Mutating a helical minibinder against a bacterial DUF4398 protein

A lone cysteine sits on the helical face that this minibinder is designed to cover, among leucines, alanines and tyrosines, with charged side chains toward the edges. The target that carries it is a bacterial DUF4398 domain-containing protein.

Target sequence: MSEDSLPKWRAPLDVQDVQRYTTRAVKAAERIMYDAYAAGDYELALKACTRLTQAAQTYLKVREAAEMEERVEALERAVEARSTNGLHVN

Starting binder: GLSEEELRRLAREEVKRAKRQIAELERRLREARRAGGDPDEIEFLESLIRIHKSAVKLLKIMGMTPEEQEELIKNSDSLSDVAEELLA

Predicted starting complex, target first:
């Protein structure tokens, strides 16, 4: 069964984990960028720059999703609190 | 292979993308500072911005002709002045 040969999708990484992975990716891309430029491999240098922006964009998307989850949870708590209080207006 | 002229054009386009990314990162950084946010996230965002600015400097050089690069260096008093011009 080929499913066992692929990693299963896990719940989204903790924001701190994504920060750590993003830092490693961006620092590696920066090193490649400078090394490729010094060697005259400008296509590789350009690709490395693209990787920098992609990694940062991924972090921003994960951060936005995490903040949306927090807002939804806060709203759910507020709705539950109003249901418990049973507001009535005459 | 891409010609040198095509590589310069692509580098100039990538400058625009990188600057837009820097603006978004700076917006996020301001929000985090205003909210009294996590110092680790603030340091992380500052690091990303610094590295993206380094990329912009290199991309601008890659987008210049050799003549333009020589003029930039010749008209500058220091590497710091070159770096400021590239980020302008």
């Amino acid at each position: 069964m080929s499913e066992d040969s692929l990693p299963k999708w896990r719940a989204p990484l903790d924001v701190q984990d994504v920060q750590r992975y993003t830092t490693r990716a961006v620092k590696a891309a920066e090193r490649i960028m400078y090394d490729a430029y010094a060697a005259g491999d400008y296509e590789l240098a350009l690709k490395a720059c693209t990787r920098l922006t992609q990694a940062a964009q991924t972090y921003l998307k994960v951060r936005e999703a995490a903040e949306m989850e927090e807002r939804v949870e806060a709203l759910e708590r507020a709705v539950e609190a109003r249901s418990t209080n049973g507001l009535h207006v005459n | 292979g891409l010609s040198e002229e095509e590589l310069r054009r692509l580098a100039r386009e990538e400058v625009k993308r990188a600057k837009r990314q820097i603006a978004e990162l700076e917006r996020r950084l301001r929000e985090a500072r205003r909210a009294g946010g996590d110092p680790d996230e603030i340091e992380f965002l500052e690091s990303l911005i610094r590295i993206h600015k380094s990329a912009v400097k290199l991309l601008k050089i890659m987008g210049m002709t050799p003549e333009e690069q020589e003029e930039l260096i010749k008209n500058s008093d220091s590497l710091s002045d070159v770096a400021e011009e590239l980020l302008a």

All structures and binding changes described here come from computer prediction, and none is measured in a lab. The binder meets the target mainly through its first two helices. Each step makes a mutation in the current lead, meaning the best design so far, and is judged against that lead.

Step 1. L48->M is predicted to be harmless, with no real gain. On the binder's second helix, leucine rests against the target's V26, and methionine does the same. Elsewhere, binder E14 adds a hydrogen bond to target T53. A flexible hydrophobic chain of similar size seems an adequate substitute, but the starting design remains the current lead.

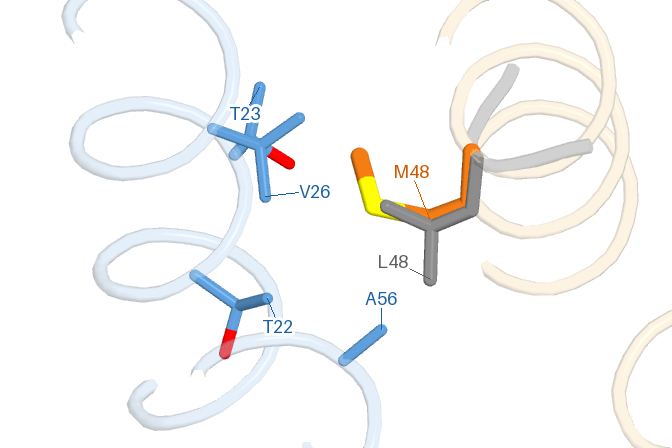
L48->M near target T22, T23, V26 and A56, with the old side chain in gray, the new one in orange and target residues in blue. Here and below, any dashes link polar atoms that lie close in one sampled model; a bond that most other predictions lack is treated as absent in the text.

Step 2. L58->N is expected to hurt badly. This second-helix leucine nestles among the target's M33, Y34 and Y37, which asparagine only grazes. Binder S54 gains a hydrogen bond to target Y34, while binder E24 loses touch with target L60. A patch of methionine and aromatic rings probably needs a nonpolar partner, and a small polar amide covers it poorly.

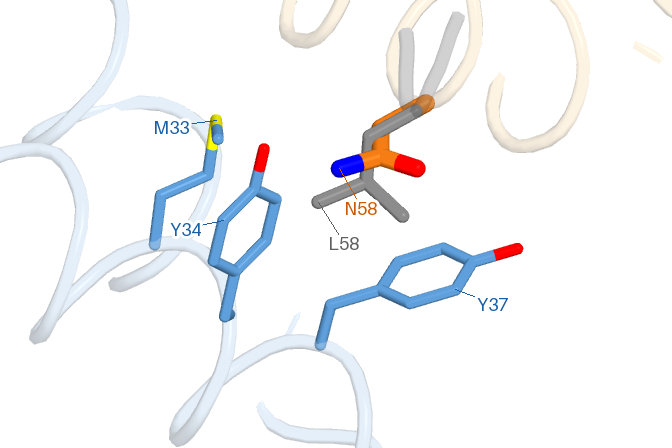
L58->N with target M33, Y34 and Y37.

Step 3. For A55->Y, the predicted effect is strongly negative. The alanine, also on the second helix, lies against target M33. With tyrosine, the model cannot place the binder reliably, so there are no new contacts to interpret. A likely cause is that the ring needs more room than the two proteins leave here.

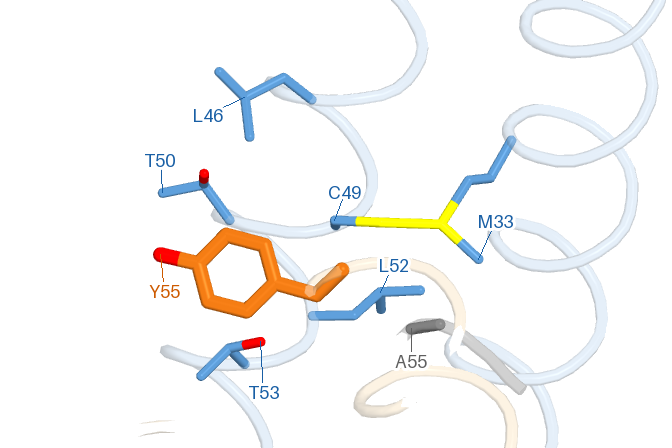
A55->Y with target M33, L46, C49, T50, L52 and T53.

Step 4. L48->I is predicted to be very harmful. Where leucine meets target V26 in a well-defined complex, isoleucine leaves the binding arrangement uncertain. Since methionine is tolerated here, shape may be the issue: isoleucine branches right next to the backbone, which restricts how it can sit on a helix, whereas leucine and methionine do not.

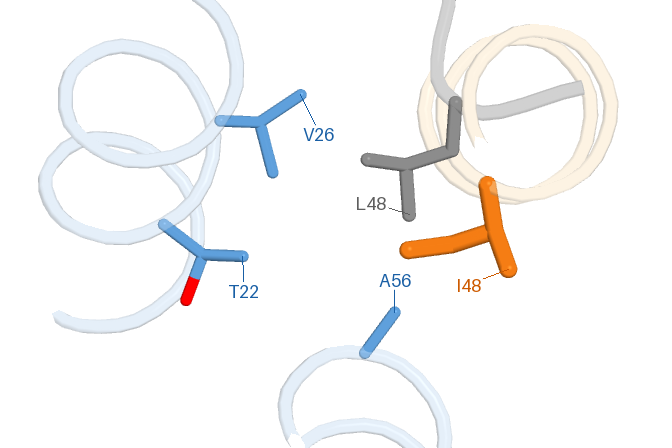
L48->I with target T22, V26 and A56.

Step 5. D40->G has an essentially neutral predicted effect. Aspartate and glycine alike only brush target Q19 from the binder's second helix. Binder R17 picks up a hydrogen bond to target T53, and binder E24 slips off target L60. The aspartate appears to contribute little, and the current lead stays as it is.

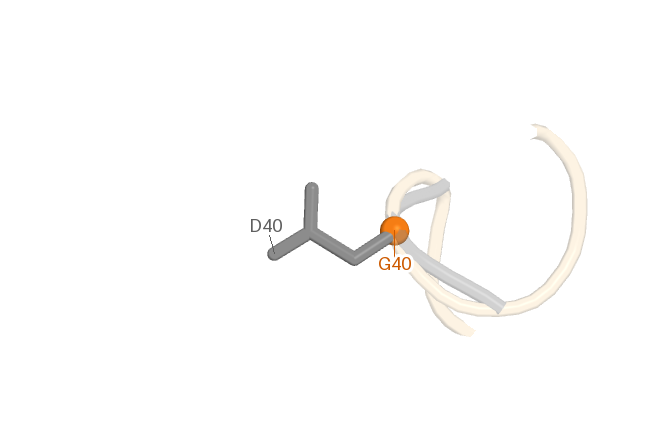
D40->G, with no target residue close enough to be drawn.

Step 6. A55->W is expected to hurt severely. The alanine's snug contact with target M33 gives way to a complex that the model cannot settle. Tryptophan and tyrosine thus fare alike, which strengthens the inference that this position has no space for a large ring.

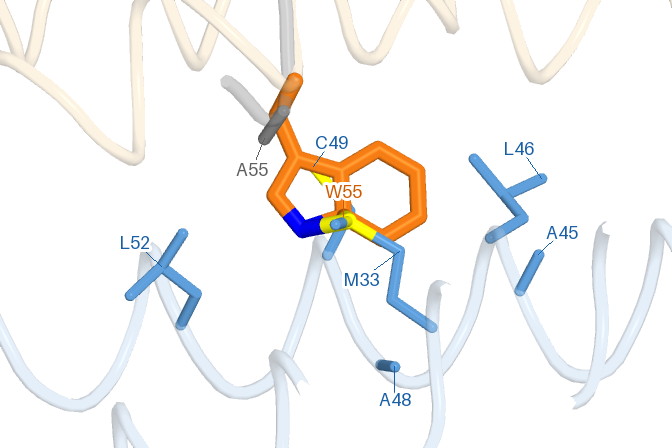
A55->W with target M33, A45, L46, A48, C49 and L52.

Step 7. The predicted effect of L25->W is large and negative. From the binder's first helix, leucine covers the target's A56 and L60. No dependable binding geometry emerges with tryptophan. Both side chains are hydrophobic, so the trouble is plausibly the size and rigidity of the indole ring.

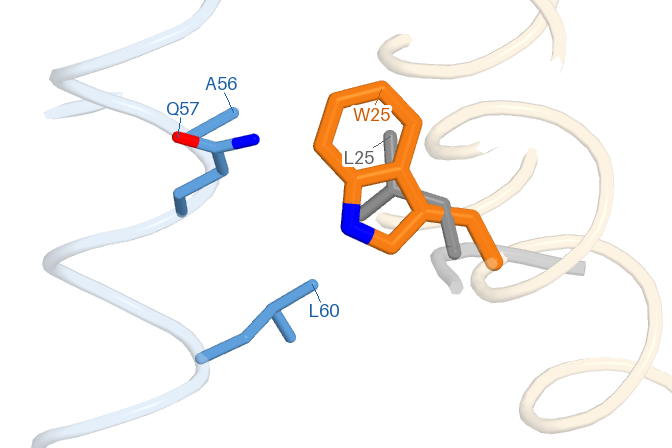
L25->W with target A56, Q57 and L60.

Step 8. E41->M is predicted to do serious harm. This second-helix glutamate forms a hydrogen bond with target Y59 and a salt bridge with target R63, and with methionine the binder's placement becomes doubtful. Methionine has similar reach but no charge and little capacity for hydrogen bonding, suggesting that the carboxylate is what matters.

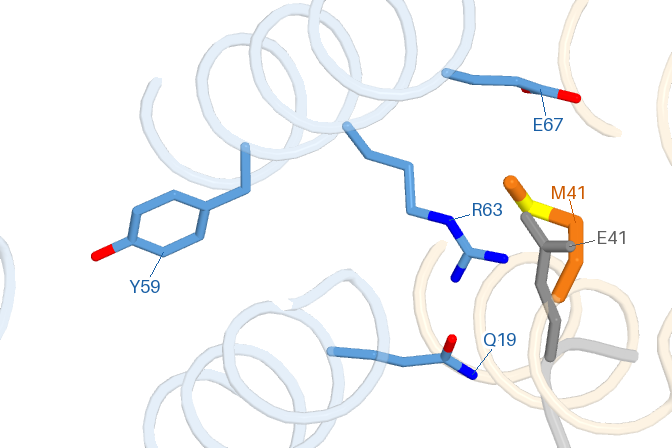
E41->M with target Q19, Y59, R63 and E67.

Step 9. F44->A is expected to hurt a great deal. The phenylalanine spreads from the second helix across the target's Q19, T22 and Y59, and the alanine variant yields no trustworthy complex. A methyl group cannot fill the space of a phenyl ring, so the mutation probably removes an anchor at this end of the interface.

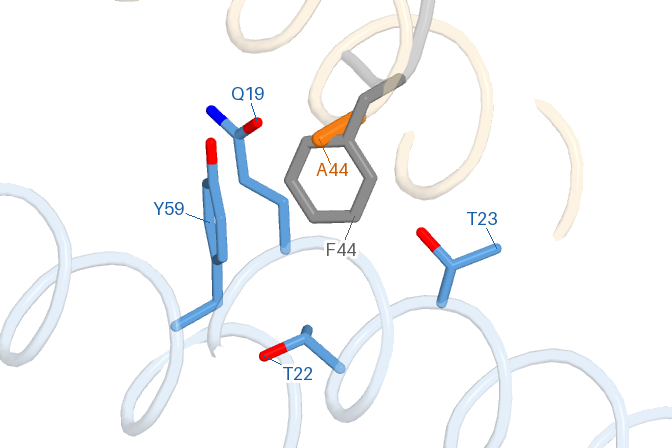
F44->A with target Q19, T22, T23 and Y59.

Step 10. L7->I is predicted to be helpful. Near the start of the first helix, leucine touches the target's Y42 and E43, while isoleucine keeps to Y42. Binder E14 leaves target L46 and moves its hydrogen bond from target T50 to T53. Isoleucine may fit the tyrosine better, but the contacts do not clearly explain the gain, since a bond to T53 also appears in step 1 without benefit. The variant with I7 becomes the current lead.

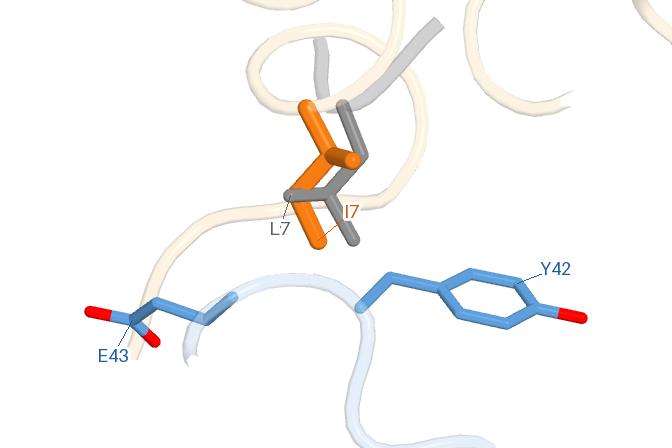
L7->I with target Y42 and E43.

Step 11. For E41->N, the predicted effect is sharply negative. Asparagine still touches target R63 and hydrogen-bonds to it, but the salt bridge and the bond to target Y59 are gone. The surrounding interface shifts: binder R28 pairs with target E64, and binder L48 and A55 reach target A56 and C49, while binder E14 and Q21 lose their hydrogen bonds to target T53. Together with the methionine result, this suggests that neither length nor polarity alone can replace glutamate.

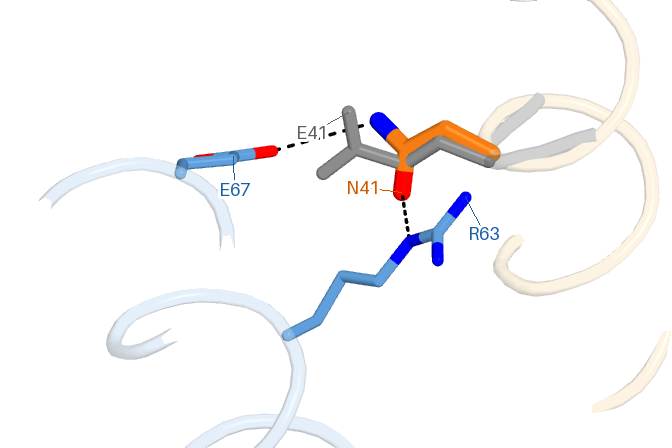
E41->N with target R63 and E67, the old binder laid onto the new pose.

Step 12. Q21->F is expected to hurt. In the current lead, this first-helix glutamine hydrogen-bonds to the backbone of target T53 and touches target A56. Phenylalanine lies across the target's T53, A56, Q57 and L60 but cannot make that bond. Binder E14 also loses its bond to T53, and binder E24 comes near the like-charged target E64. Binder L2 gains a backbone hydrogen bond to target E43 and binder F44 reaches target T23, yet the broader contact apparently fails to repay the polar costs.

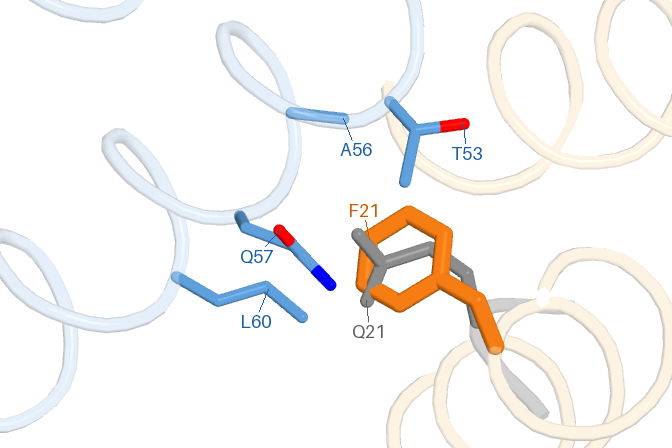
Q21->F with target T53, A56, Q57 and L60.

Step 13. I51->F is predicted to be highly harmful. Isoleucine projects from the second helix toward the target's V26, E30 and L52. With phenylalanine, the model finds no convincing way to dock the binder. The larger, rigid ring likely crowds a spot where the helices already lie close together.

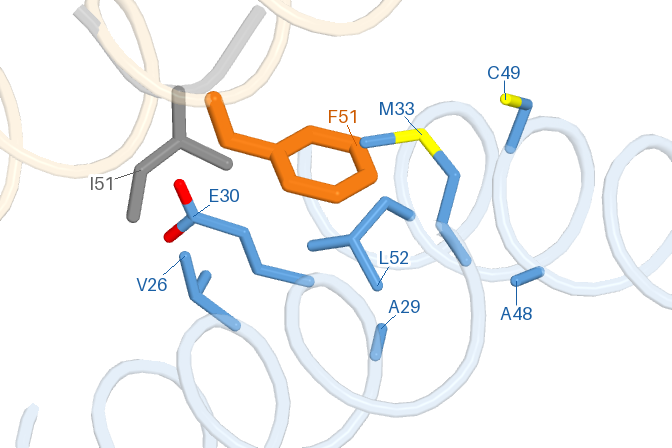
I51->F with target V26, A29, E30, M33, A48, C49 and L52.

Step 14. A11->Y has a strongly negative predicted effect. This first-helix alanine makes only a glancing contact with target L46, and tyrosine leaves the complex poorly defined. A light contact does not guarantee spare room: the ring may collide with the target or disturb the binder's own helices.

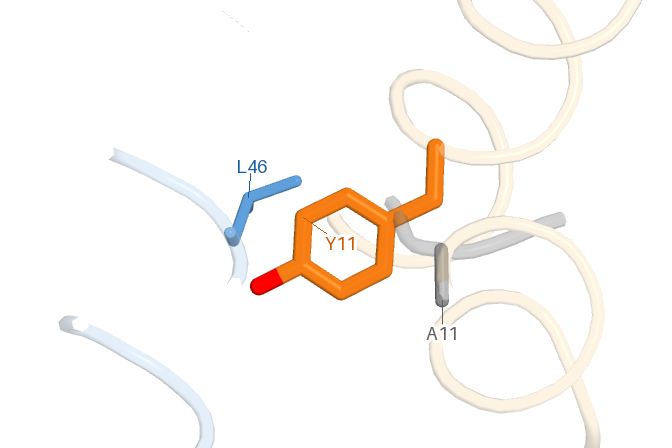
A11->Y with target L46.

Step 15. I51->S is expected to help. Serine gives up isoleucine's contact with target V26, stays against target L52 and forms a hydrogen bond with target E30. Binder L2 also gains a backbone hydrogen bond to target E43, while binder A55 loses contact with target M33. A small hydroxyl group plausibly suits the neighboring carboxylate better than a hydrocarbon does, in keeping with the poor result for phenylalanine. The current lead now carries both I7 and S51.

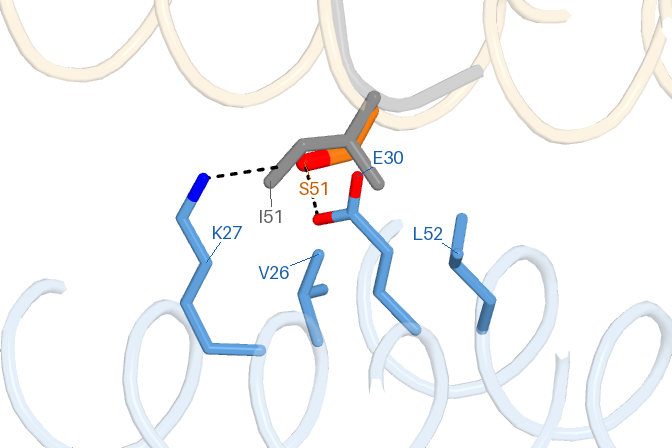
I51->S with target V26, K27, E30 and L52.

Step 16. S80->Q is predicted to make little difference. The position lies on the binder's fourth helix, where neither serine nor glutamine has any lasting contact with the target. Exchanging polar residues away from the interface seems harmless, and the mutation is not kept.

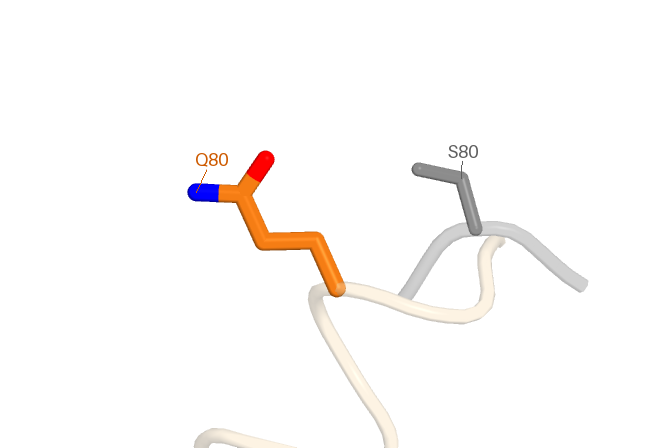
S80->Q, the old binder laid onto the new pose, with no target residue close enough to be drawn.

Step 17. R34->E is expected neither to help nor to hurt. It reverses a charge on the binder's first helix, but neither side chain engages the target consistently. Charge presumably counts for little without a partner nearby, and the current lead is unchanged.

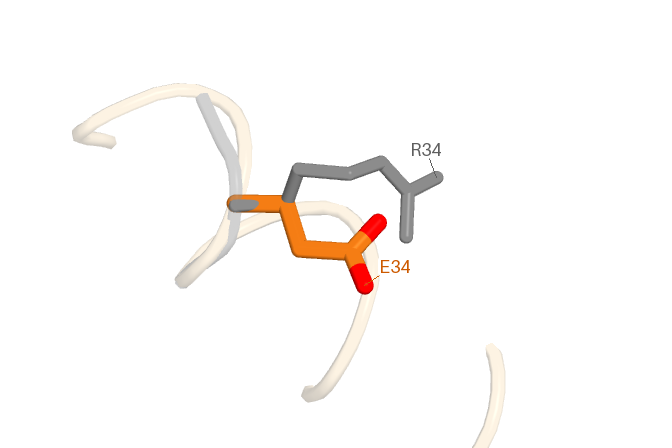
R34->E, with no target residue close enough to be drawn.

Step 18. For L59->R, the predicted effect is negative. This second-helix leucine sits against the target's cysteine, C49. Arginine keeps that contact and adds a hydrogen bond to the cysteine's backbone. Binder Q21 also bonds to target Q57, and binder L48 and A55 touch target A56 and M33. These added contacts do not explain the decline. One possibility is the cost of taking a charged group out of water into a largely nonpolar setting with no salt bridge.

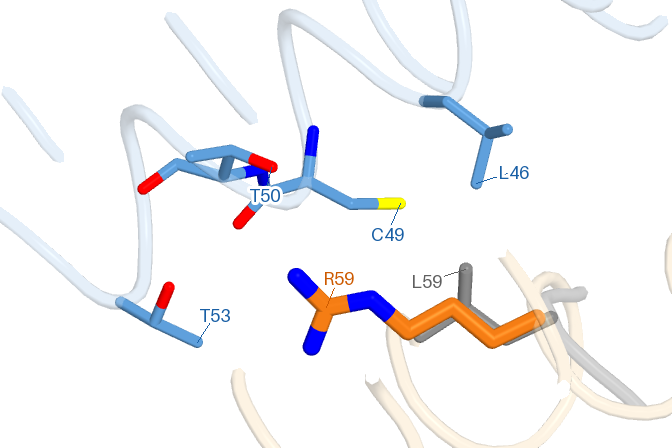
L59->R with target L46, C49, T50 and T53.

The best design overall is the lead from step 15, which carries L7->I/I51->S. Its modelled interface is well defined, and it is predicted to bind far better than the starting design.

Final binder: GLSEEEIRRLAREEVKRAKRQIAELERRLREARRAGGDPDEIEFLESLIRSHKSAVKLLKIMGMTPEEQEELIKNSDSLSDVAEELLA

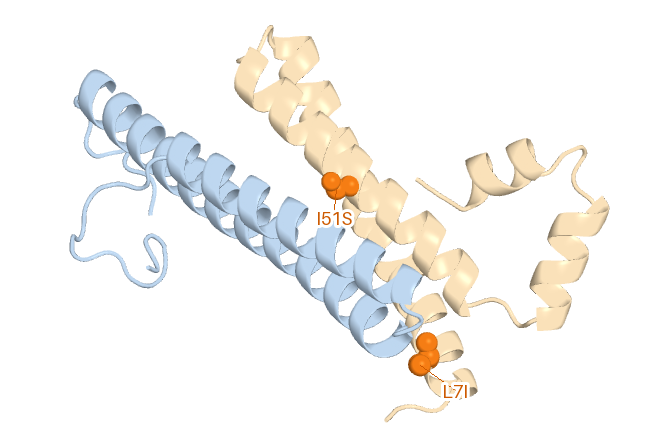
The whole final complex, with the target in pale blue, the binder in pale orange and the side chains that differ from the start as orange spheres.

On this target, the predictions favor well-fitted hydrophobic side chains along the binder's second helix. F44 covers the target's Q19, T22 and Y59, and L58 fills the patch formed by its M33, Y34 and Y37. Leucine or methionine serves at position 48 against target V26, and leucine is preferred to arginine at position 59 against target C49. Binder M62, which is not varied, extends this surface to the target's Y37, Y42 and A45. On the first helix, isoleucine is favored at position 7 beside target Y42, and leucine over tryptophan at position 25 beside target L60.

The predictions also favor polar residues with specific partners: a negatively charged E41 facing target R63, a small S51 hydrogen-bonded to target E30, and Q21 bonded to the backbone of target T53. They argue against large rings at binder positions 11, 21, 25, 51 and 55, isoleucine at 48, a charge at 59, and smaller side chains in place of F44 or L58. The mutations tried at positions 34, 40 and 80 matter little, so the modelled preferences lie where the two proteins meet closely, and there the shape and chemistry of a side chain appear to count for more than added contact.